# Tuning a helical minibinder against a virion structural protein

The target was a virion structural protein, possibly a single domain of it, and the starting design was a helical minibinder of 94 residues.

Target sequence: MPQSEANKDGISILSAQAVTTSGTSAQSAAFGTQTRMVRLCATQAVYFRVGQNPTAINTDTLLPANTVERVAVKPGWRVAALQVSAGGSLSIAECE

Starting binder sequence: SSEDMQKLKKFLIEGIKEGTKRERKILRKFIKEIKKFLKKGDLKGAKEFVQENHYKLPQRFMHLIVLVQELDEGEIEKALEILDELEEVLDEYS

Predicted structure:
């Protein structure tokens, strides 16, 4: 049975995903049934949005490379990401 | 690339036009700090500055962070030209 793992910020991590980013919006898999927040970090800057069936566009929130953002979500949502200038990887930690 | 930098500049100019006076003051402060590093040829310092301070910059101007993060040594002079152009636009809205 998976357990959340507290880190030094006190956030309980349930699971993780990665999304390869490019010039076309890409979605994560749907978040799990316990997920209420995601921690995002990308190797290259991205535009992102969360929702049930999101598509990221270049007016969405910009997350710079190598920075952390925490976003409230609902179970079953996804995050979508679109490159700013270069593709990379968006790391997603699903949290309660 | 020069094409990527021009796209980033375009987003920043649009942000200046749409931003508040307070947001534009913060942008000007960031530009001045970044220029200090770049004029000394200190690209590493500029990148460290934006890494440590990005959370202070309004969201509409985050393309500035990307510009510095993606900058190569050979592009410093072009970046300084872009920053000068942004300051000119800021002067128009001050």
């Amino acid at each position: 049975m998976p357990q959340s793992e507290a880190n030094k910020d006190g956030i309980s991590i349930l699971s993780a995903q990665a999304v390869t980013t490019s010039g076309t919006s890409a979605q994560s898999a749907a978040f799990g049934t316990q997920t209420r927040m995601v921690r995002l970090c990308a190797t290259q800057a991205v535009y992102f949005r969360v929702g049930q069936n999101p598509t990221a566009i270049n007016t969405d929130t910009l997350l710079p490379a190598n920075t952390v953002e925490r976003v409230a979500v609902k179970p079953g949502w996804r995050v979508a990401a679109l490159q700013v200038s270069a593709g990379g990887s968006l790391s997603i930690a699903e949290c309660e | 690339s020069s094409e990527d930098m021009q796209k980033l500049k375009k987003f920043l100019i649009e942000g200046i036009k749409e931003g508040t006076k307070r947001e534009r003051k913060i942008l000007r402060k960031f530009i001045k700090e970044i220029k200090k590093f770049l004029k000394k040829g200190d690209l590493k310092g500029a990148k460290e500055f934006v890494q440590e301070n990005h959370y202070k910059l309004p969201q509409r101007f985050m393309h500035l962070i990307v510009l510095v993060q993606e900058l190569d040594e050979g592009e410093i002079e072009k970046a300084l030209e872009i920053l000068d152009e942004l300051e000119e636009v800021l002067d128009e809205y001050s």

All structures and changes in binding described here were computed, and none was checked by measurement.

The binder sat on a patch made mostly of loops, with target Tyr47, Thr61 and Leu62 contributed by strands. Along the binder's fourth helix, Met62, His63, Ile65 and Val66 lay against a surface formed by target Ala45, Leu62, Pro64 and Val84. Binder His63, Gln69 and Glu70 hydrogen-bonded to target Tyr47, the Ala65 backbone and Ser85, respectively, while Gln59, in the preceding loop, bonded to the target's Leu62 backbone.

From the third helix, Gln51 bonded to the backbone of target Asn66, and His54 rested on target Thr67. From the first, Asp4 touched target Ser85 and Phe11 touched target Asn58. Each variant was compared with the baseline, meaning the best design up to that point.

## 1. Asp4Asn

Set against the starting design, the Asp4Asn variant was predicted to bind tighter. Near the beginning of the first helix, Asp4 had rested on target Ser85, whereas Asn4 only grazed it, so the contacts did not explain the gain. The mutation removed a negative charge while keeping nearly the same shape, which may have eased the cost of shielding this position from water. Asn4 was carried forward.

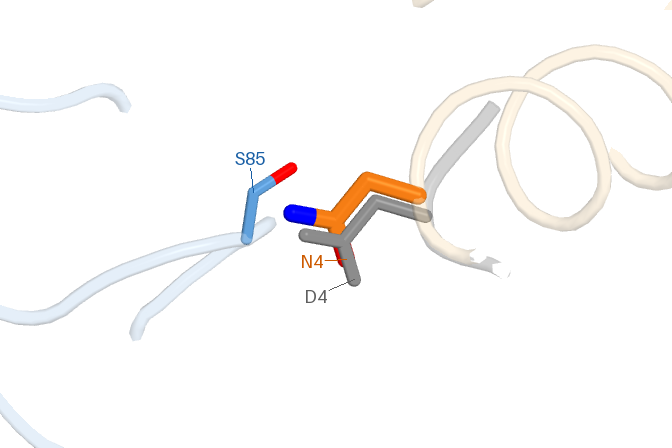
Asp4Asn beside target Ser85, with the old side chain in gray, the new one in orange and the target in blue. Dashes in these pictures mark polar contacts in a single prediction; the discussion ignores those that don't recur across predictions.

## 2. Gln69Met

The Gln69Met mutation severely compromised predicted affinity. On the fourth helix, Gln69 had lain against target Ala65 and hydrogen-bonded to its backbone; with methionine, the binder could not be placed reliably. Methionine has a similar reach but lacks the amide, suggesting that length alone was not enough here. Gln69 stayed.

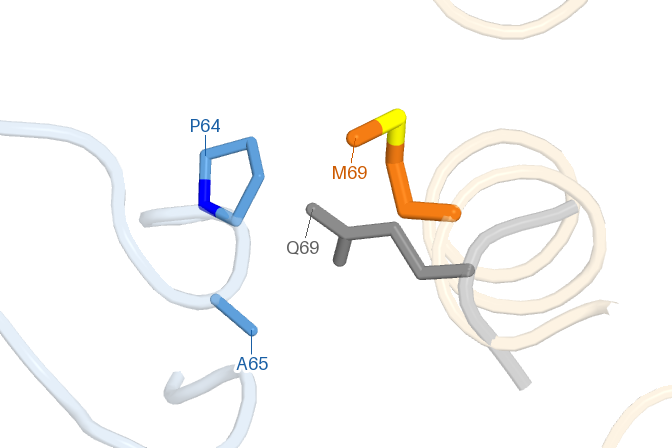
Gln69Met with target Pro64 and Ala65.

## 3. Ile65Thr

The Ile65Thr variant was modelled as a far worse binder than the baseline. Ile65, a turn earlier on the same helix, had covered target Pro64, and the variant yielded no trustworthy docking arrangement. Threonine keeps the branched shape but is smaller and polar, probably a poor match for the hydrocarbon ring of a proline. Isoleucine was retained.

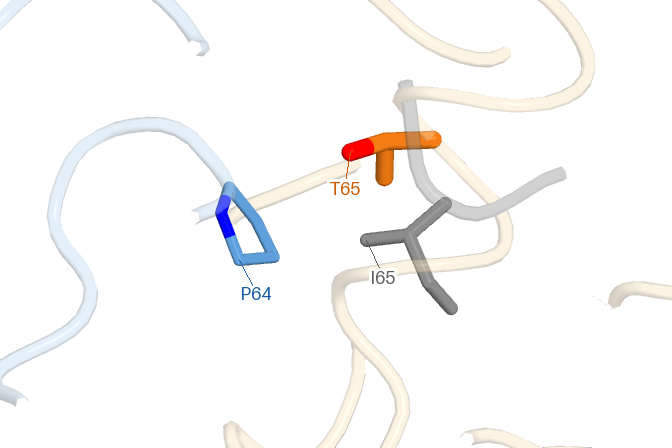
Ile65Thr next to target Pro64.

## 4. Glu70Leu

Compared with the baseline, Glu70Leu was expected to bind much more weakly. The fourth-helix glutamate had hydrogen-bonded to target Ser85. Leu70 found no consistent partner, and the binder adopted a different pose. A carboxylate can accept a hydrogen bond from a serine and leucine cannot, so the lost bond may have helped set the binder's orientation. The mutation was dropped.

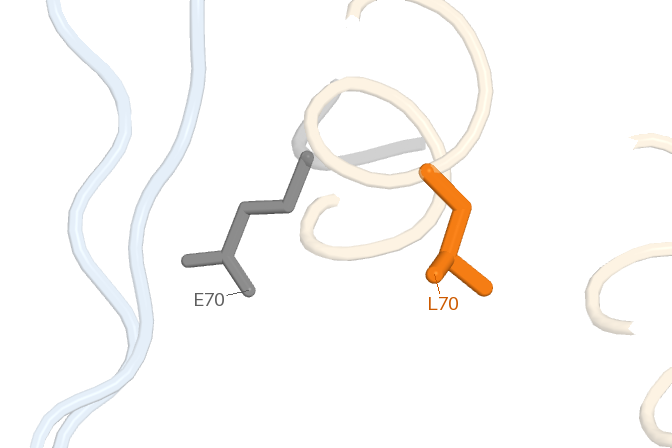
Glu70Leu, with the earlier binder overlaid on the variant's pose and no target residue near enough to draw.

## 5. Leu8Tyr

The Leu8Tyr mutation boosted computed affinity. From the first helix, Leu8 had only brushed target Val84 and Ser85. The longer tyrosine packed against Val84 and hydrogen-bonded to Ser85, apparently closing a gap that leucine could not span. Binder Gln69 lost its packing against target Ala65 but kept the backbone bond. Tyr8 joined Asn4 in the baseline.

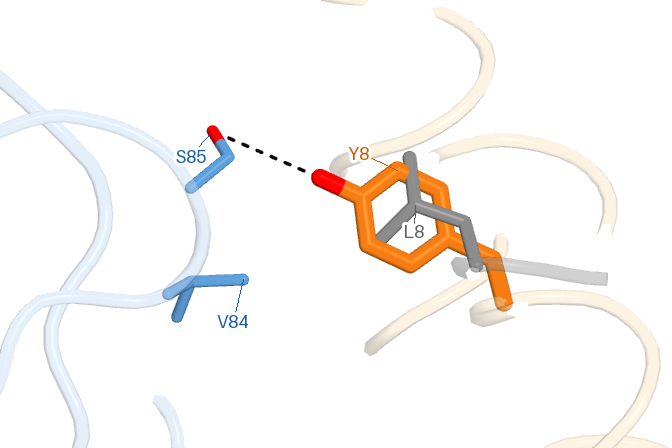
Leu8Tyr alongside target Val84 and Ser85.

## 6. Gln59Leu

Gln59Leu was a much poorer binder than the baseline in the predictions. From its loop, Gln59 had leaned on target Thr61 and hydrogen-bonded to the backbone of target Leu62. Leu59 made no lasting contact, and the bond between binder Tyr8 and target Ser85 also disappeared. An exposed strand backbone offers polar groups that an amide can satisfy and leucine cannot, which likely accounted for the loss. Gln59 was kept.

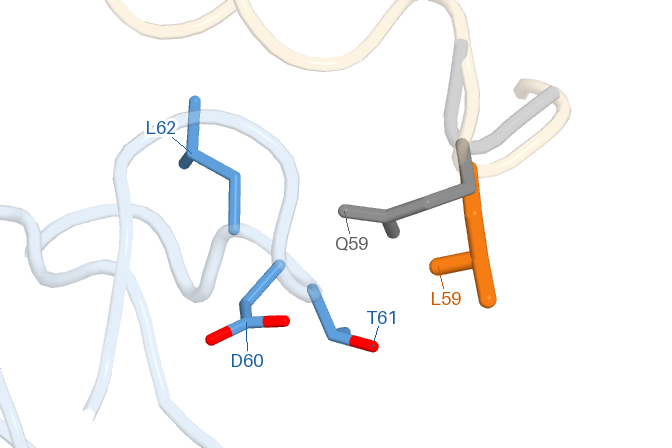
Gln59Leu with target Asp60, Thr61 and Leu62.

## 7. Gln69Leu

Next to the baseline, the Gln69Leu variant was predicted to bind far more weakly. The hydrogen bond to the target's Ala65 backbone was gone, and leucine settled on nothing in its place. Together with the methionine result, this suggested that hydrophobic bulk could not stand in for the amide. The baseline was unchanged.

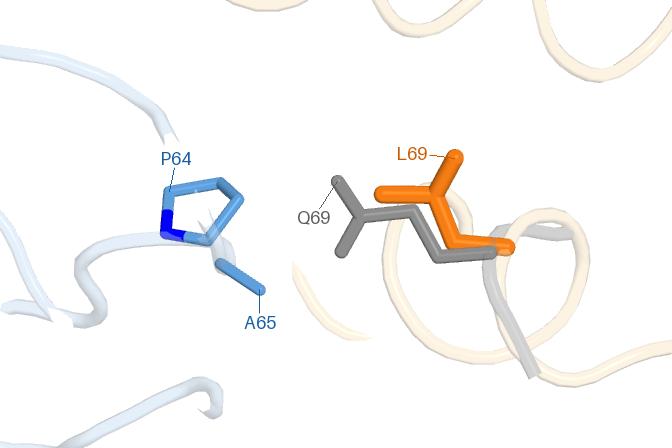
Gln69Leu near target Pro64 and Ala65.

## 8. Met62Phe

The Met62Phe mutation sharply reduced modelled affinity. On the fourth helix, phenylalanine packed against target Leu62 and Pro64, just as methionine had. However, nearby binder Gln59 lost both its contact with target Thr61 and its bond to the target's Leu62 backbone. The rigid ring seemed to fit only at its neighbour's expense, so Met62 remained.

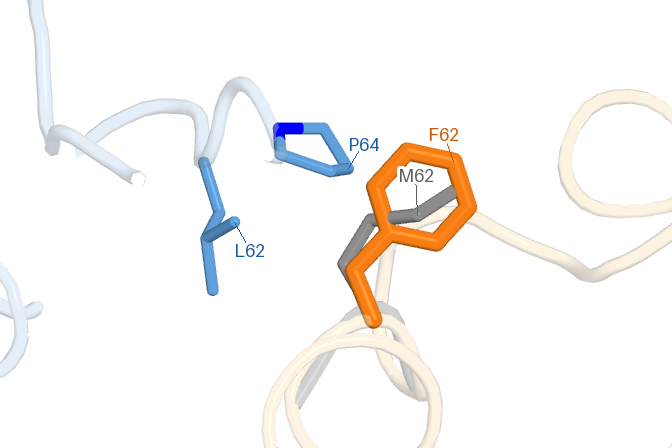
Met62Phe against target Leu62 and Pro64.

## 9. Phe11Arg

The Phe11Arg variant came out as a better predicted binder than the baseline. Phe11, on the first helix, had rested against target Asn58, whereas arginine hydrogen-bonded to that residue's backbone. A long, flexible hydrogen-bond donor plausibly suited this polar loop better than an aromatic ring. The gain came even though binder Tyr8 lost its bond to target Ser85. Arg11 was carried forward with Asn4 and Tyr8.

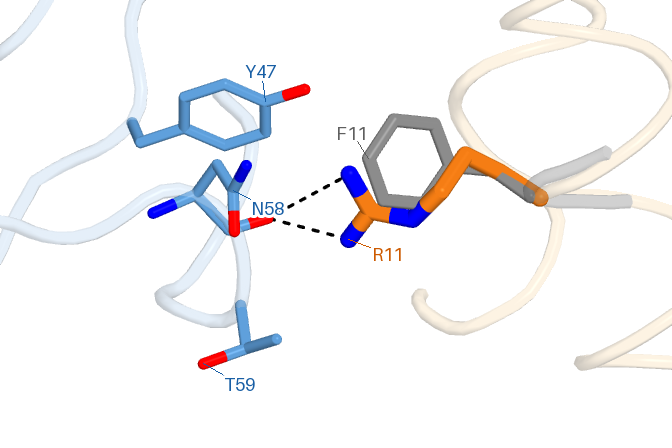
Phe11Arg with target Tyr47, Asn58 and Thr59.

## 10. Glu70Tyr

Relative to this baseline, Glu70Tyr was computed to bind more weakly. Tyr70 traded the glutamate's bond to target Ser85 for hydrogen bonds to target Gln44 and the Ala45 backbone. Meanwhile, binder Tyr8 regained its bond to Ser85 but came off target Val84. The new polar contacts may explain why tyrosine cost less than leucine had, but they apparently did not repay what was lost. Glu70 stayed.

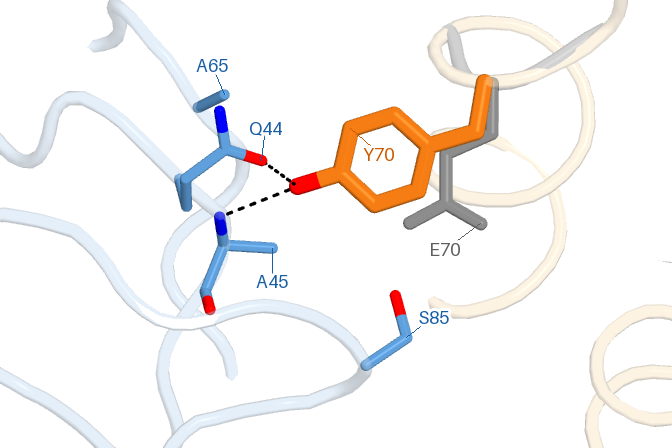
Glu70Tyr among target Gln44, Ala45, Ala65 and Ser85.

## 11. Gln69Tyr

The Gln69Tyr mutation cut predicted affinity heavily. Tyrosine lay against target Ala65 without reproducing the backbone hydrogen bond. Binder Gln51 also lost its bond to the backbone of target Asn66, and binder Val66 left target Ala45, although Tyr8 recovered its bond to target Ser85. The bulky ring may have unsettled its surroundings, but what every replacement at position 69 shared was the missing amide. Glutamine was retained.

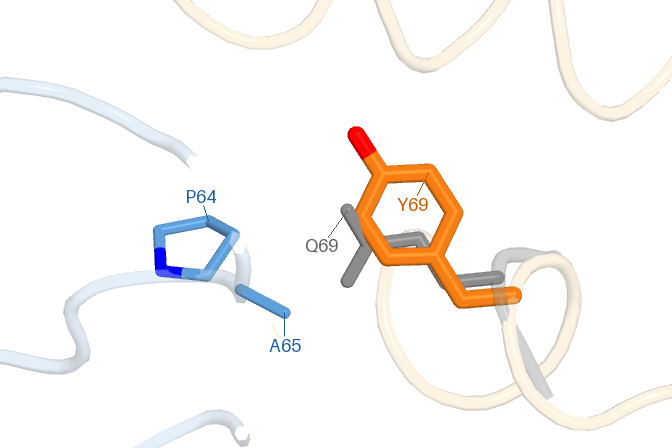
Gln69Tyr beside target Pro64 and Ala65.

## 12. Met62Phe

Tried with Arg11 now present, Met62Phe was modelled as a worse binder than the baseline, though by a smaller margin than before. The ring again covered target Leu62 and Pro64, and binder Gln59 again lost its hold on target Thr61 and the Leu62 backbone. The repetition supported the idea that phenylalanine interfered with the neighbouring loop. It was not adopted.

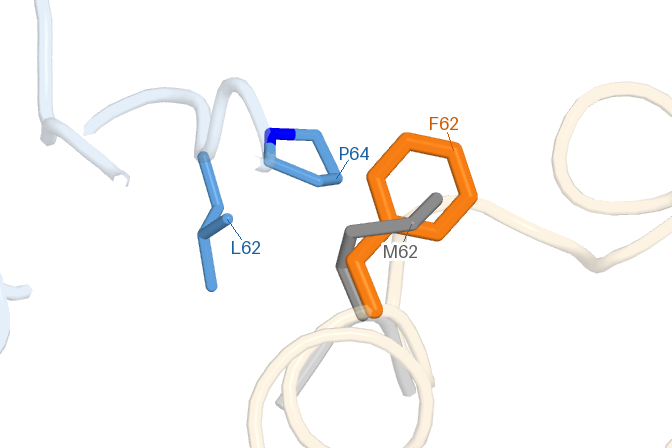
Met62Phe with target Leu62 and Pro64.

## 13. Glu70Ile

Against the baseline, the Glu70Ile variant was expected to bind far more weakly. Where glutamate had bonded to target Ser85, isoleucine left the complex without a dependable pose. Like leucine, it had no polar group to offer, consistent with this position needing a hydrogen-bonding side chain. Glu70 remained in place.

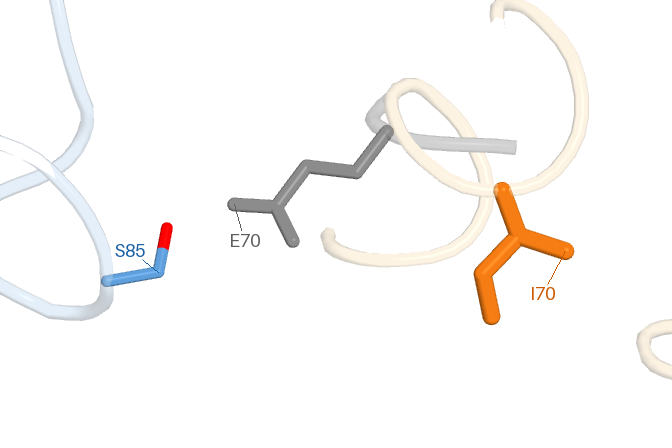
Glu70Ile near target Ser85, with the variant overlaid on the earlier design's pose.

## 14. His63Ser

The His63Ser mutation greatly weakened computed affinity. From the fourth helix, His63 had hydrogen-bonded to target Tyr47 and packed against both Tyr47 and Leu62. Serine made only glancing contact with target Leu62, and a new contact between binder Val66 and target Pro64 did not compensate. Serine is polar too, but was probably too short to replace a ring that supplied both a bond and a packing surface. His63 was kept.

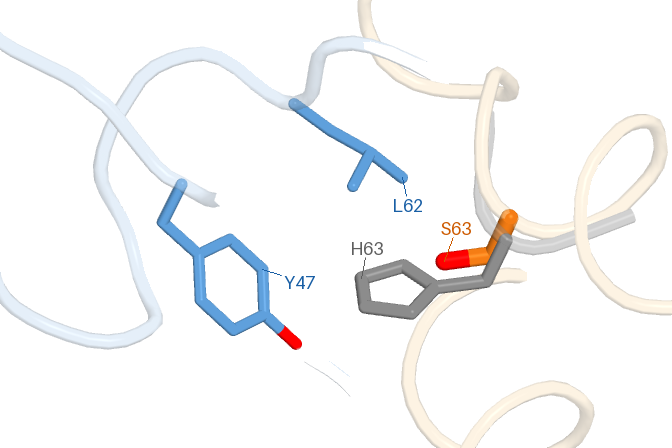
His63Ser with target Tyr47 and Leu62.

## 15. Met62Ile

The Met62Ile variant was predicted to be a far poorer binder than the baseline. Isoleucine touched the same target residues as methionine, Leu62 and Pro64, so the contacts offered no clear explanation. Considered alongside phenylalanine, the result hinted that this spot needed a slender, flexible chain, with hydrophobicity alone being insufficient. Methionine stayed.

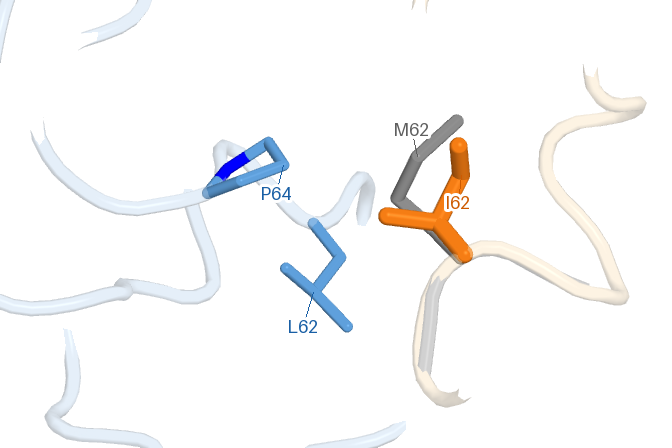
Met62Ile against target Leu62 and Pro64.

## 16. Val66Trp

Compared with the baseline, Val66Trp bound much more weakly in the models. Midway along the fourth helix, valine had nestled against target Ala45 and Leu62; with tryptophan, no convincing complex emerged. The large indole most likely had no room in such a central position and kept the helix from seating. Val66 was retained.

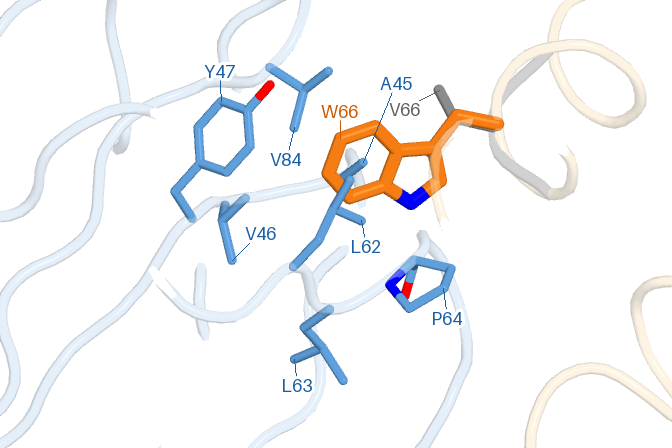
Val66Trp with target Ala45, Tyr47, Leu62, Pro64 and Val84, with the variant overlaid on the earlier design's pose.

## 17. Tyr8Phe

The Tyr8Phe mutation left predicted affinity about the same. Both rings packed against target Val84, and in this baseline the tyrosine was no longer bonded to target Ser85. Removing the hydroxyl therefore isolated its contribution, suggesting that the ring was the useful part in this background. With no clear advantage to phenylalanine, Tyr8 stayed.

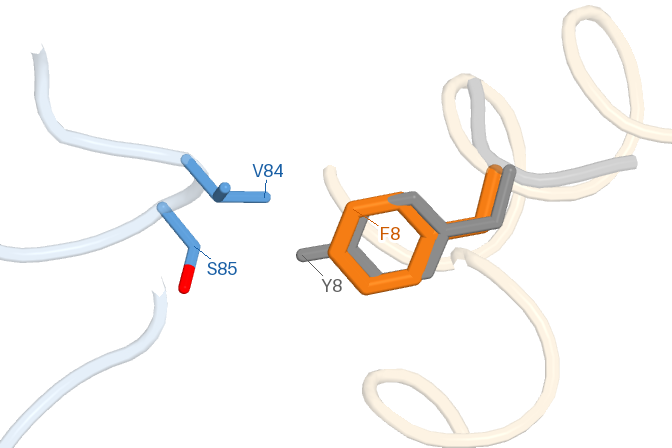
Tyr8Phe beside target Val84 and Ser85.

## The final design

The best design carried Asp4Asn, Leu8Tyr and Phe11Arg, all on the first helix. It was predicted to bind far better than the starting design, and its interface was modelled with confidence.

Final binder sequence: SSENMQKYKKRLIEGIKEGTKRERKILRKFIKEIKKFLKKGDLKGAKEFVQENHYKLPQRFMHLIVLVQELDEGEIEKALEILDELEEVLDEYS

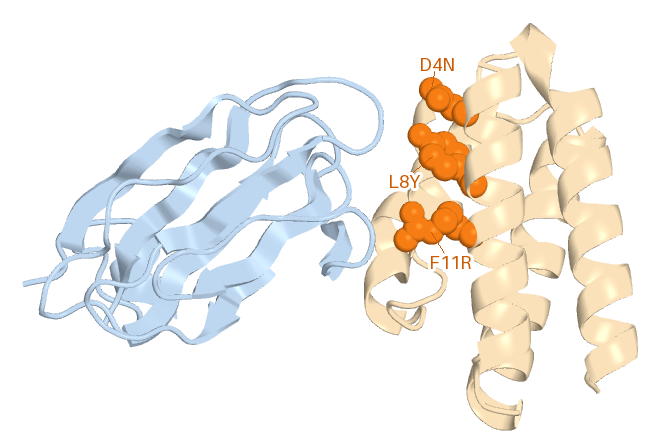
The whole final complex, with the target in pale blue, the binder in pale orange and the side chains that differ from the start as orange spheres.

## What this target wants from a binder

The predictions favored a closely fitted hydrophobic centre on the fourth helix: flexible Met62 over target Leu62 and Pro64, Ile65 on target Pro64, and compact Val66 against target Ala45 and Leu62. Beside it, they favored the ring of His63, which both packed against and bonded to target Tyr47.

Around that centre, the models preferred polar side chains with enough reach to hydrogen-bond: Gln59 to the target's Leu62 backbone, Gln69 to its Ala65 backbone and Glu70 to its Ser85. Binder Gln51 and His54 also met the target, at Asn66 and Thr67, but were never varied. On the first helix, the predictions favored neutral asparagine over aspartate at position 4, an aromatic ring at position 8 to reach target Val84, and arginine at position 11 for the backbone of target Asn58.

The changes to avoid, by these predictions, were hydrophobic or aromatic replacements for Gln59, Gln69 and Glu70, small polar residues at positions 63 and 65, a rigid or branched side chain at 62, and a bulky one at 66.